The target is a YdcF family protein from a Rhodospirillales bacterium.

Target sequence: MSSACRARTEPGRRLRMGGETVPTWDAVVVLGAKPAGPGEASAAMRRRVAHAVGVMQARGIPCLIVSGGVTGDPPSEAVIMHDLAIRLGVAAEFIIVEDRSRNTFENAVFTAREMRGRGWRRLLLVTDAWHMPRARYVFRRLGIAADGAAVPRPADLSRRAWLLHYLADLWALARSAWLFRLGRHKPIVAAILHR

Starting minibinder sequence: MTFSREIRRLLDELFRIVFEASFSRSAEERERYQRRFDRVLRRLYAAIRRGPNPREAELATFLAEFLALAMDNINNDD

The predicted pose of the binder on its target:
Amino acid sequence: MSSACRARTEPGRRLRMGGETVPTWDAVVVLGAKPAGPGEASAAMRRRVAHAVGVMQARGIPCLIVSGGVTGDPPSEAVIMHDLAIRLGVAAEFIIVEDRSRNTFENAVFTAREMRGRGWRRLLLVTDAWHMPRARYVFRRLGIAADGAAVPRPADLSRRAWLLHYLADLWALARSAWLFRLGRHKPIVAAILHR
Amino acid sequence: MTFSREIRRLLDELFRIVFEASFSRSAEERERYQRRFDRVLRRLYAAIRRGPNPREAELATFLAEFLALAMDNINNDD
């Protein structure tokens, strides 16, 4: 089935609302999380997708990219999130499934490929707040214009558990920065975008 | 607060494993680091159960959980 998520017919425009310029976003991209089991959505997936759908509706953004590959066993994180978005009322033709990525870096590269095919310029990125600094860093280093719409700490996740995720993600951010500095991203970008 | 000698040694080893795994170049290398990490982690939890004071146990457990999440991030999300 063809996607109804079409190439932009005009260059990106900023709209004026309430006396200030407001960016227009071409799509929301929601980053995957580990499933609770094969085909079973985790609490993280549910809250990220729910937040993404809410943002689409609140801001009138027509398209959703669900991004995340297979973690262990099929189906992919993106397929699980696609089904969640369907149940929340997003029509299938407005959902792009990106399920080849295996990490945050590849989320961004495959998202860039989807953007190129459509002439899209700006995305709204949805992930948990503890992950947003690393996700935004990676997207920025790959030249993707993305604003963040972070999912806040849910009431049922303790402050201790949230802090552990945040600190571990800062370690991963430092590692990502080091790998970019060493240029270890370049062959992968060439392979995916230059096919 | 100071850790017992055994707990400090095991935490230092876990830290070193995660640090080295951060620079790994292949999934096979990361799997070897993961197996070593798991062995050391089991020894650490056994040492925690054997009898440091409750505050030492709480702090050692926090650091172990942090290192486990950091290791998981290396293997699964970057």

All structures and effects on binding described here come from computational prediction, not from experiment.

The first mutant makes three replacements in the starting binder, its parent: S22→F, E65→G and D77→E. In the parent, S22 hydrogen-bonds to target W171 and R175, E65 pairs with target R160 and lies against L164, and D77 pairs with target R134. When these replacements are modeled, the complex is greatly destabilized. E77 keeps its salt bridge and F22 spreads over target W171, A174, R175 and W178, but the hydrogen bond to W171 is gone and G65 holds nothing. Those losses, and glycine's tendency to weaken a helix, may outweigh the added contact.

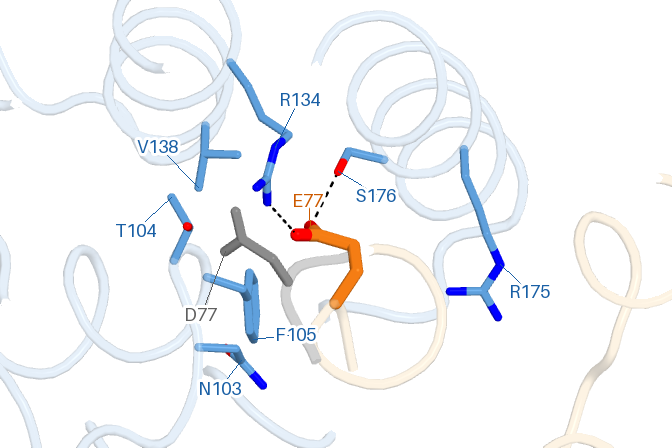
D77→E near target R134 and S176, with the old binder laid onto the new pose, the old side chain gray, the new one orange and target residues blue. Throughout, dashed lines are the polar contacts of just the one model drawn; the description keeps to bonds found in a majority of the models.

Next come F15→H, F62→I and F66→L. Binder F15 touches target W171, while F62 and F66 cover the target helix from R160 to W171. In predicted binding, this mutant is severely impaired. It has no reliable placement, so new contacts cannot be read. Giving up three phenyl rings probably removes too much hydrophobic contact.

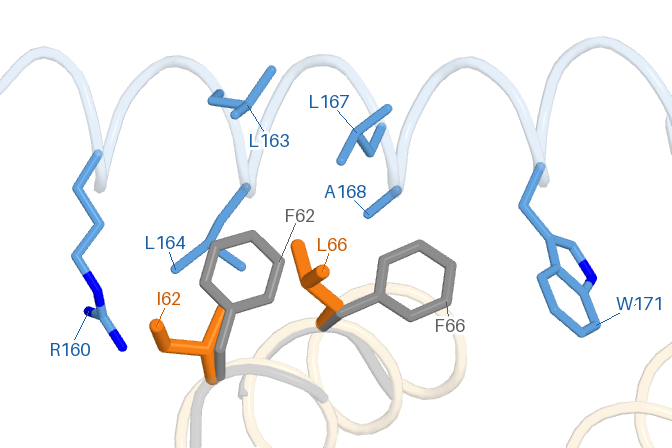
F62→I and F66→L laid onto the parent's pose, beside target L164, L167 and W171.

The binder is now changed by F23→V and L69→N. F23 rests on target W178, and L69 on target L164 and H165. What follows is a large predicted impairment, with the bound arrangement left uncertain. Polar asparagine seems a poor partner for a leucine, and valine may be too short to reach the tryptophan; either could be responsible.

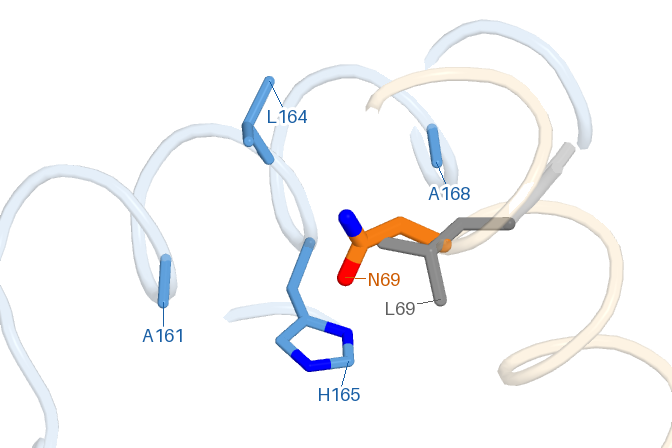
L69→N with target L164, H165 and A168.

Consider F15→V, S22→D and S24→Q. Binder F15 and S22 both meet target W171, and S24 makes a backbone hydrogen bond with target R184. Carrying these replacements, the modeled complex appears far less stable than the parent's. No trustworthy structure emerges. One possible cost is the partial burial of a charged aspartate where a neutral hydroxyl sat.

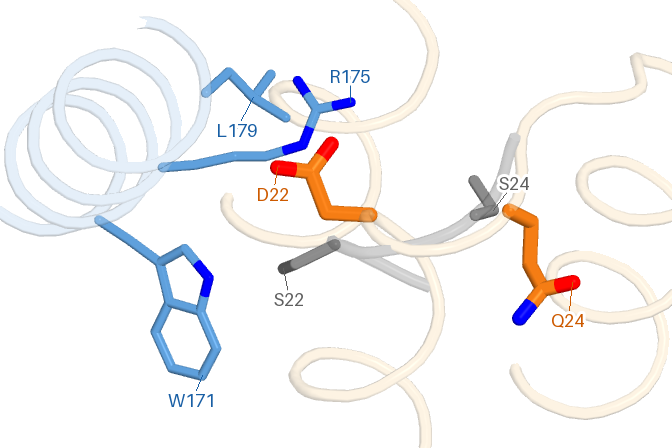
S22→D and S24→Q laid onto the parent's pose, near target W171, R175 and L179.

F23→M and R25→V alter the ring lying on target W178 and a loop arginine close to the like charge of target R184. This mutant is predicted to keep roughly the parent's affinity, and it is not adopted. M23 still covers W178, suggesting that a ring is dispensable there. V25 leans on R184, but binder S24 loses its bond to that residue, perhaps offsetting the relief from repulsion.

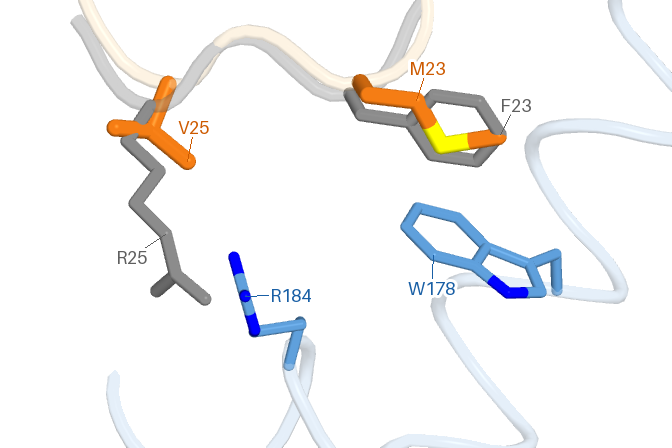
F23→M and R25→V with target W178 and R184.

Another mutant combines S22→E, R25→Q and F62→Q. Binder S22 bonds to target W171 and R175, R25 neighbors target R184, and F62 lies across target R160, L164 and L167. With these replacements, the binder's computed hold loosens sharply. Its position on the target is unresolved. Glutamine is plausibly too polar for the leucine patch, and glutamate may fit poorly in the serine's place.

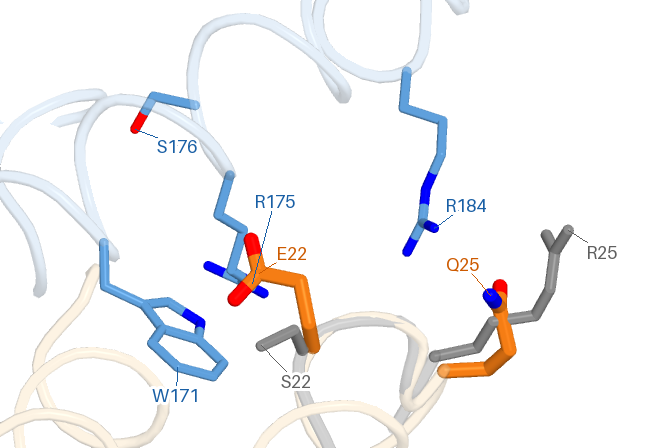
S22→E and R25→Q laid onto the parent's pose, near target W171, R175 and R184.

A70→V and N76→R both fall in the binder's third helix, where A70 touches target W171 and N76 grazes target R102. When the pair is modeled, the complex is stabilized, and this mutant becomes the parent. V70 reaches target A168 as well as W171, whereas R76 only brushes target residues including K34, E77 and N103. Better filling of a small hydrophobic space is a likely reason, although neither replacement is tested alone.

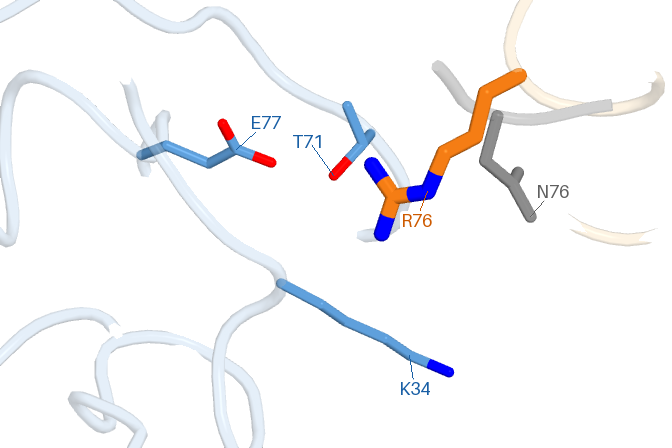
N76→R with target K34, T71 and E77.

The new parent receives E65→L and R76→E, replacing the salt-bridge partner of target R160 and the lightly engaged arginine just introduced. As for binding, the mutant is predicted to be impaired. L65 hardly reaches target L164, E76 only skims target R102 and N103, and binder F62 slips off target L163 and L167. The lost salt bridge may have helped to seat this part of the helix.

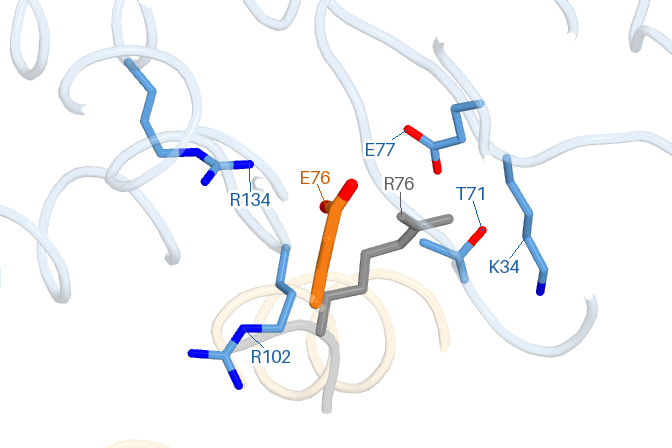
R76→E with target K34, E77, R102 and R134.

The binder is next changed by E65→W and N73→G. E65 engages target R160 and L164, while N73 touches target A172 and hydrogen-bonds to the backbone of A168. The computed consequence is much weaker binding, without a dependable bound structure. Removing the charge at 65 again looks costly, though a glycine within the helix could also contribute.

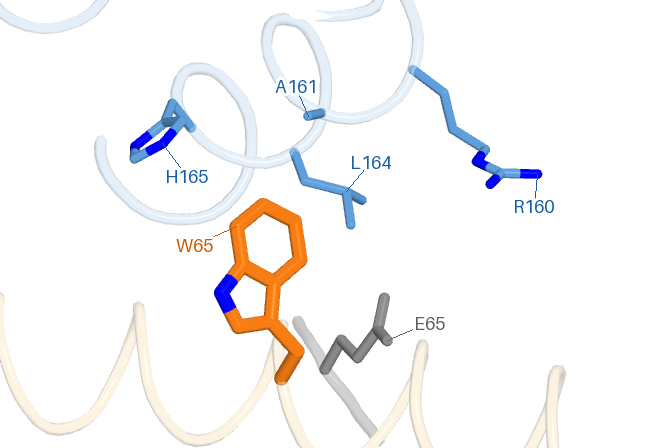
E65→W with target R160, L164 and H165.

F23→W and F62→W enlarge two binder rings, the first on target W178 and the second on target R160, L163, L164 and L167. With both tryptophans, the predicted complex appears less stable than the parent's. W23 stays on W178, but W62 retains only R160, and binder E65 leaves L164. This points toward position 62, where the larger ring may not fit among the leucines.

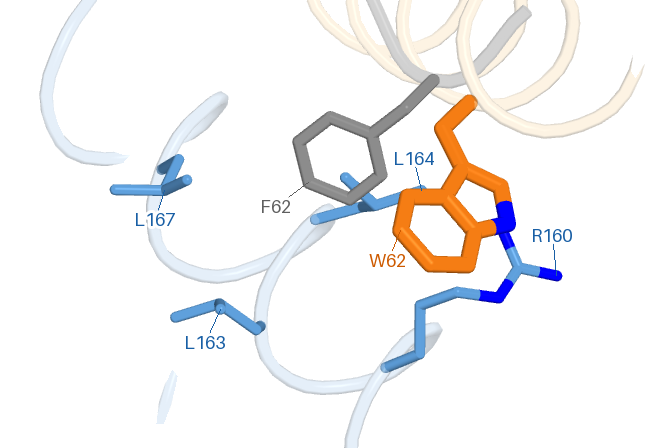
F62→W with target R160, L163, L164 and L167.

Now take S22→T, D72→E and D77→G. In this parent, S22 bonds to target W171 and R175, D72 has no lasting contact, and D77 pairs with target R175. The mutant is expected to gain affinity, and it becomes the parent. T22 keeps both hydrogen bonds and also presses against R175, while the longer E72 forms a salt bridge with target K34. G77 gives up its salt bridge and N73 its bond to target A168, but binder D78 now engages target T104 and R134, perhaps because glycine lets the tail turn. The credit cannot be divided among the three replacements.

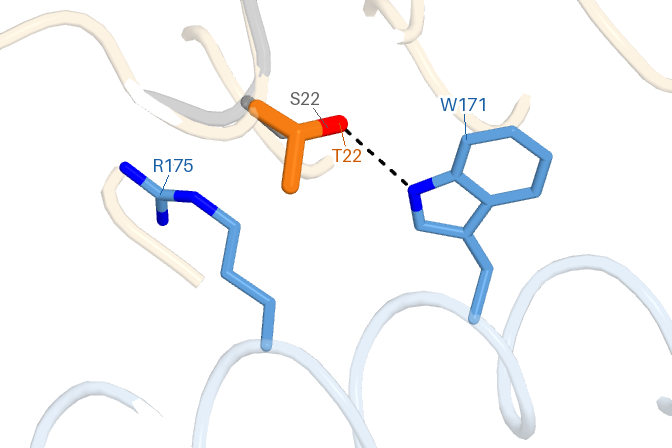
S22→T with target W171 and R175.

R5→P, F19→L and L44→I lie in the binder's first two helices. Of the original residues, only F19 touches the target, faintly, at W171. With these replacements, the modeled hold is about unchanged, and the parent stays. L19 is just as marginal, and P5 and I44 remain out of contact. Binder E72 loses its salt bridge to target K34, and D78 a hydrogen bond to target T104, so those links may not be essential.

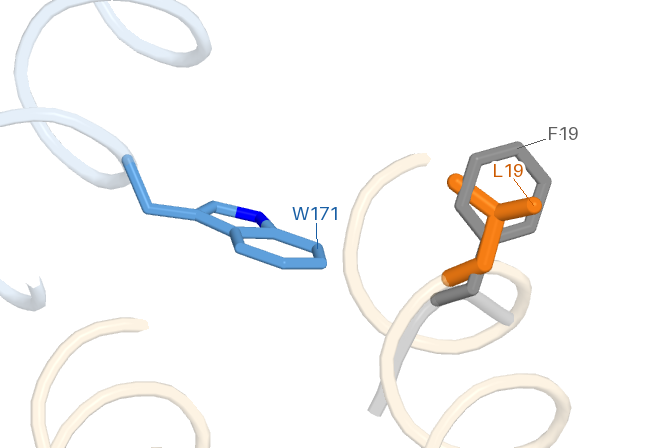
F19→L with target W171.

E13→R reverses a binder charge that has no steady partner on the target, and F23→L replaces the ring on target W178. When they are modeled, the stability of the complex is essentially unaffected, and neither is kept. L23 still rests on W178. Like methionine, leucine apparently supplies enough nonpolar surface.

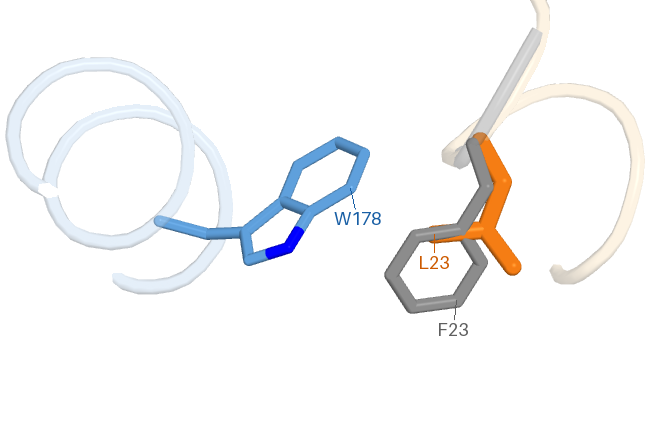
F23→L with target W178.

In the mutant with F19→W and R76→L, the residues replaced are a ring grazing target W171 and an arginine making a backbone hydrogen bond with target N103. Predicted binding is impaired. W19 gains no real contact, L76 lacks the hydrogen bond, and binder D78 no longer lies against target R134. A hydrophobic side chain at 76 may suit these polar target loops poorly and unsettle the binder's tail.

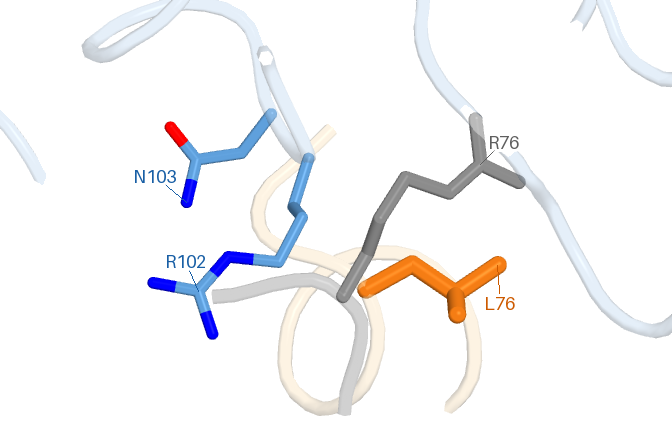
R76→L with target R102 and N103.

The binder is changed by F19→M and V70→M. F19 sits at the edge of target W171, and V70 against target A168 and W171. What follows is a large loss of predicted binding. Both methionines touch W171, and M70 keeps A168, but binder V18 and F66 lose contact with the tryptophan. The flexible newcomers seem to displace existing packing instead of adding to it.

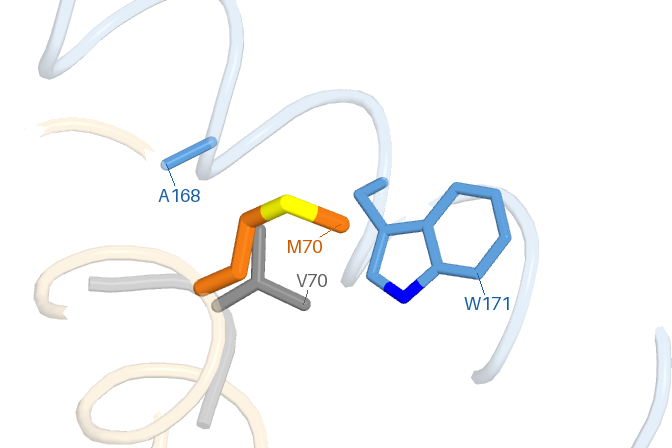
V70→M with target A168 and W171.

The best design overall carries S22→T, A70→V, D72→E, N76→R and D77→G, and is predicted to bind far better than the starting binder.

Final sequence: MTFSREIRRLLDELFRIVFEATFSRSAEERERYQRRFDRVLRRLYAAIRRGPNPREAELATFLAEFLALVMENINRGD

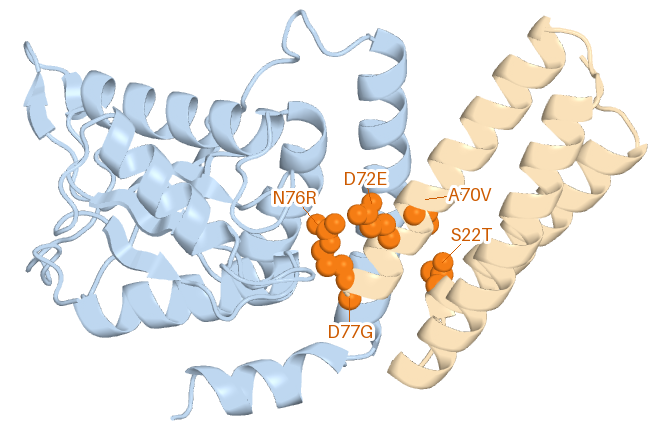
The whole final complex, with the target pale blue, the binder pale orange and side chains that differ from the start as orange spheres.

Against this target, the predictions favor a closely fitted hydrophobic face around target W171 and the nearby L163, L164, L167 and A168. Binder V18, F62, F66, L69 and V70 supply it, with phenylalanine preferred at 62 and 66, leucine at 69 and a compact side chain at 70. Binder position 22 favors a small hydroxyl-bearing residue that bonds to target W171 and R175. Position 23, on target W178, is more tolerant, accepting phenylalanine, methionine or leucine.

Around this core, the predictions favor polar partners for a largely basic rim: binder E65 for target R160, R76 beside target N103, and a G77–D78 tail reaching target T104 and R134. Binder E72 pairs with target K34, though that bridge appears dispensable.

Because replacements always come in groups, these preferences are inferences. The less favored designs put charge or bulk at binder position 22, polar residues at 62 or 69, larger side chains at 62 or 70, or glycine within the third helix, or they give up E65 or R76. Added contact is unlikely to help if it disturbs the packing already around target W171.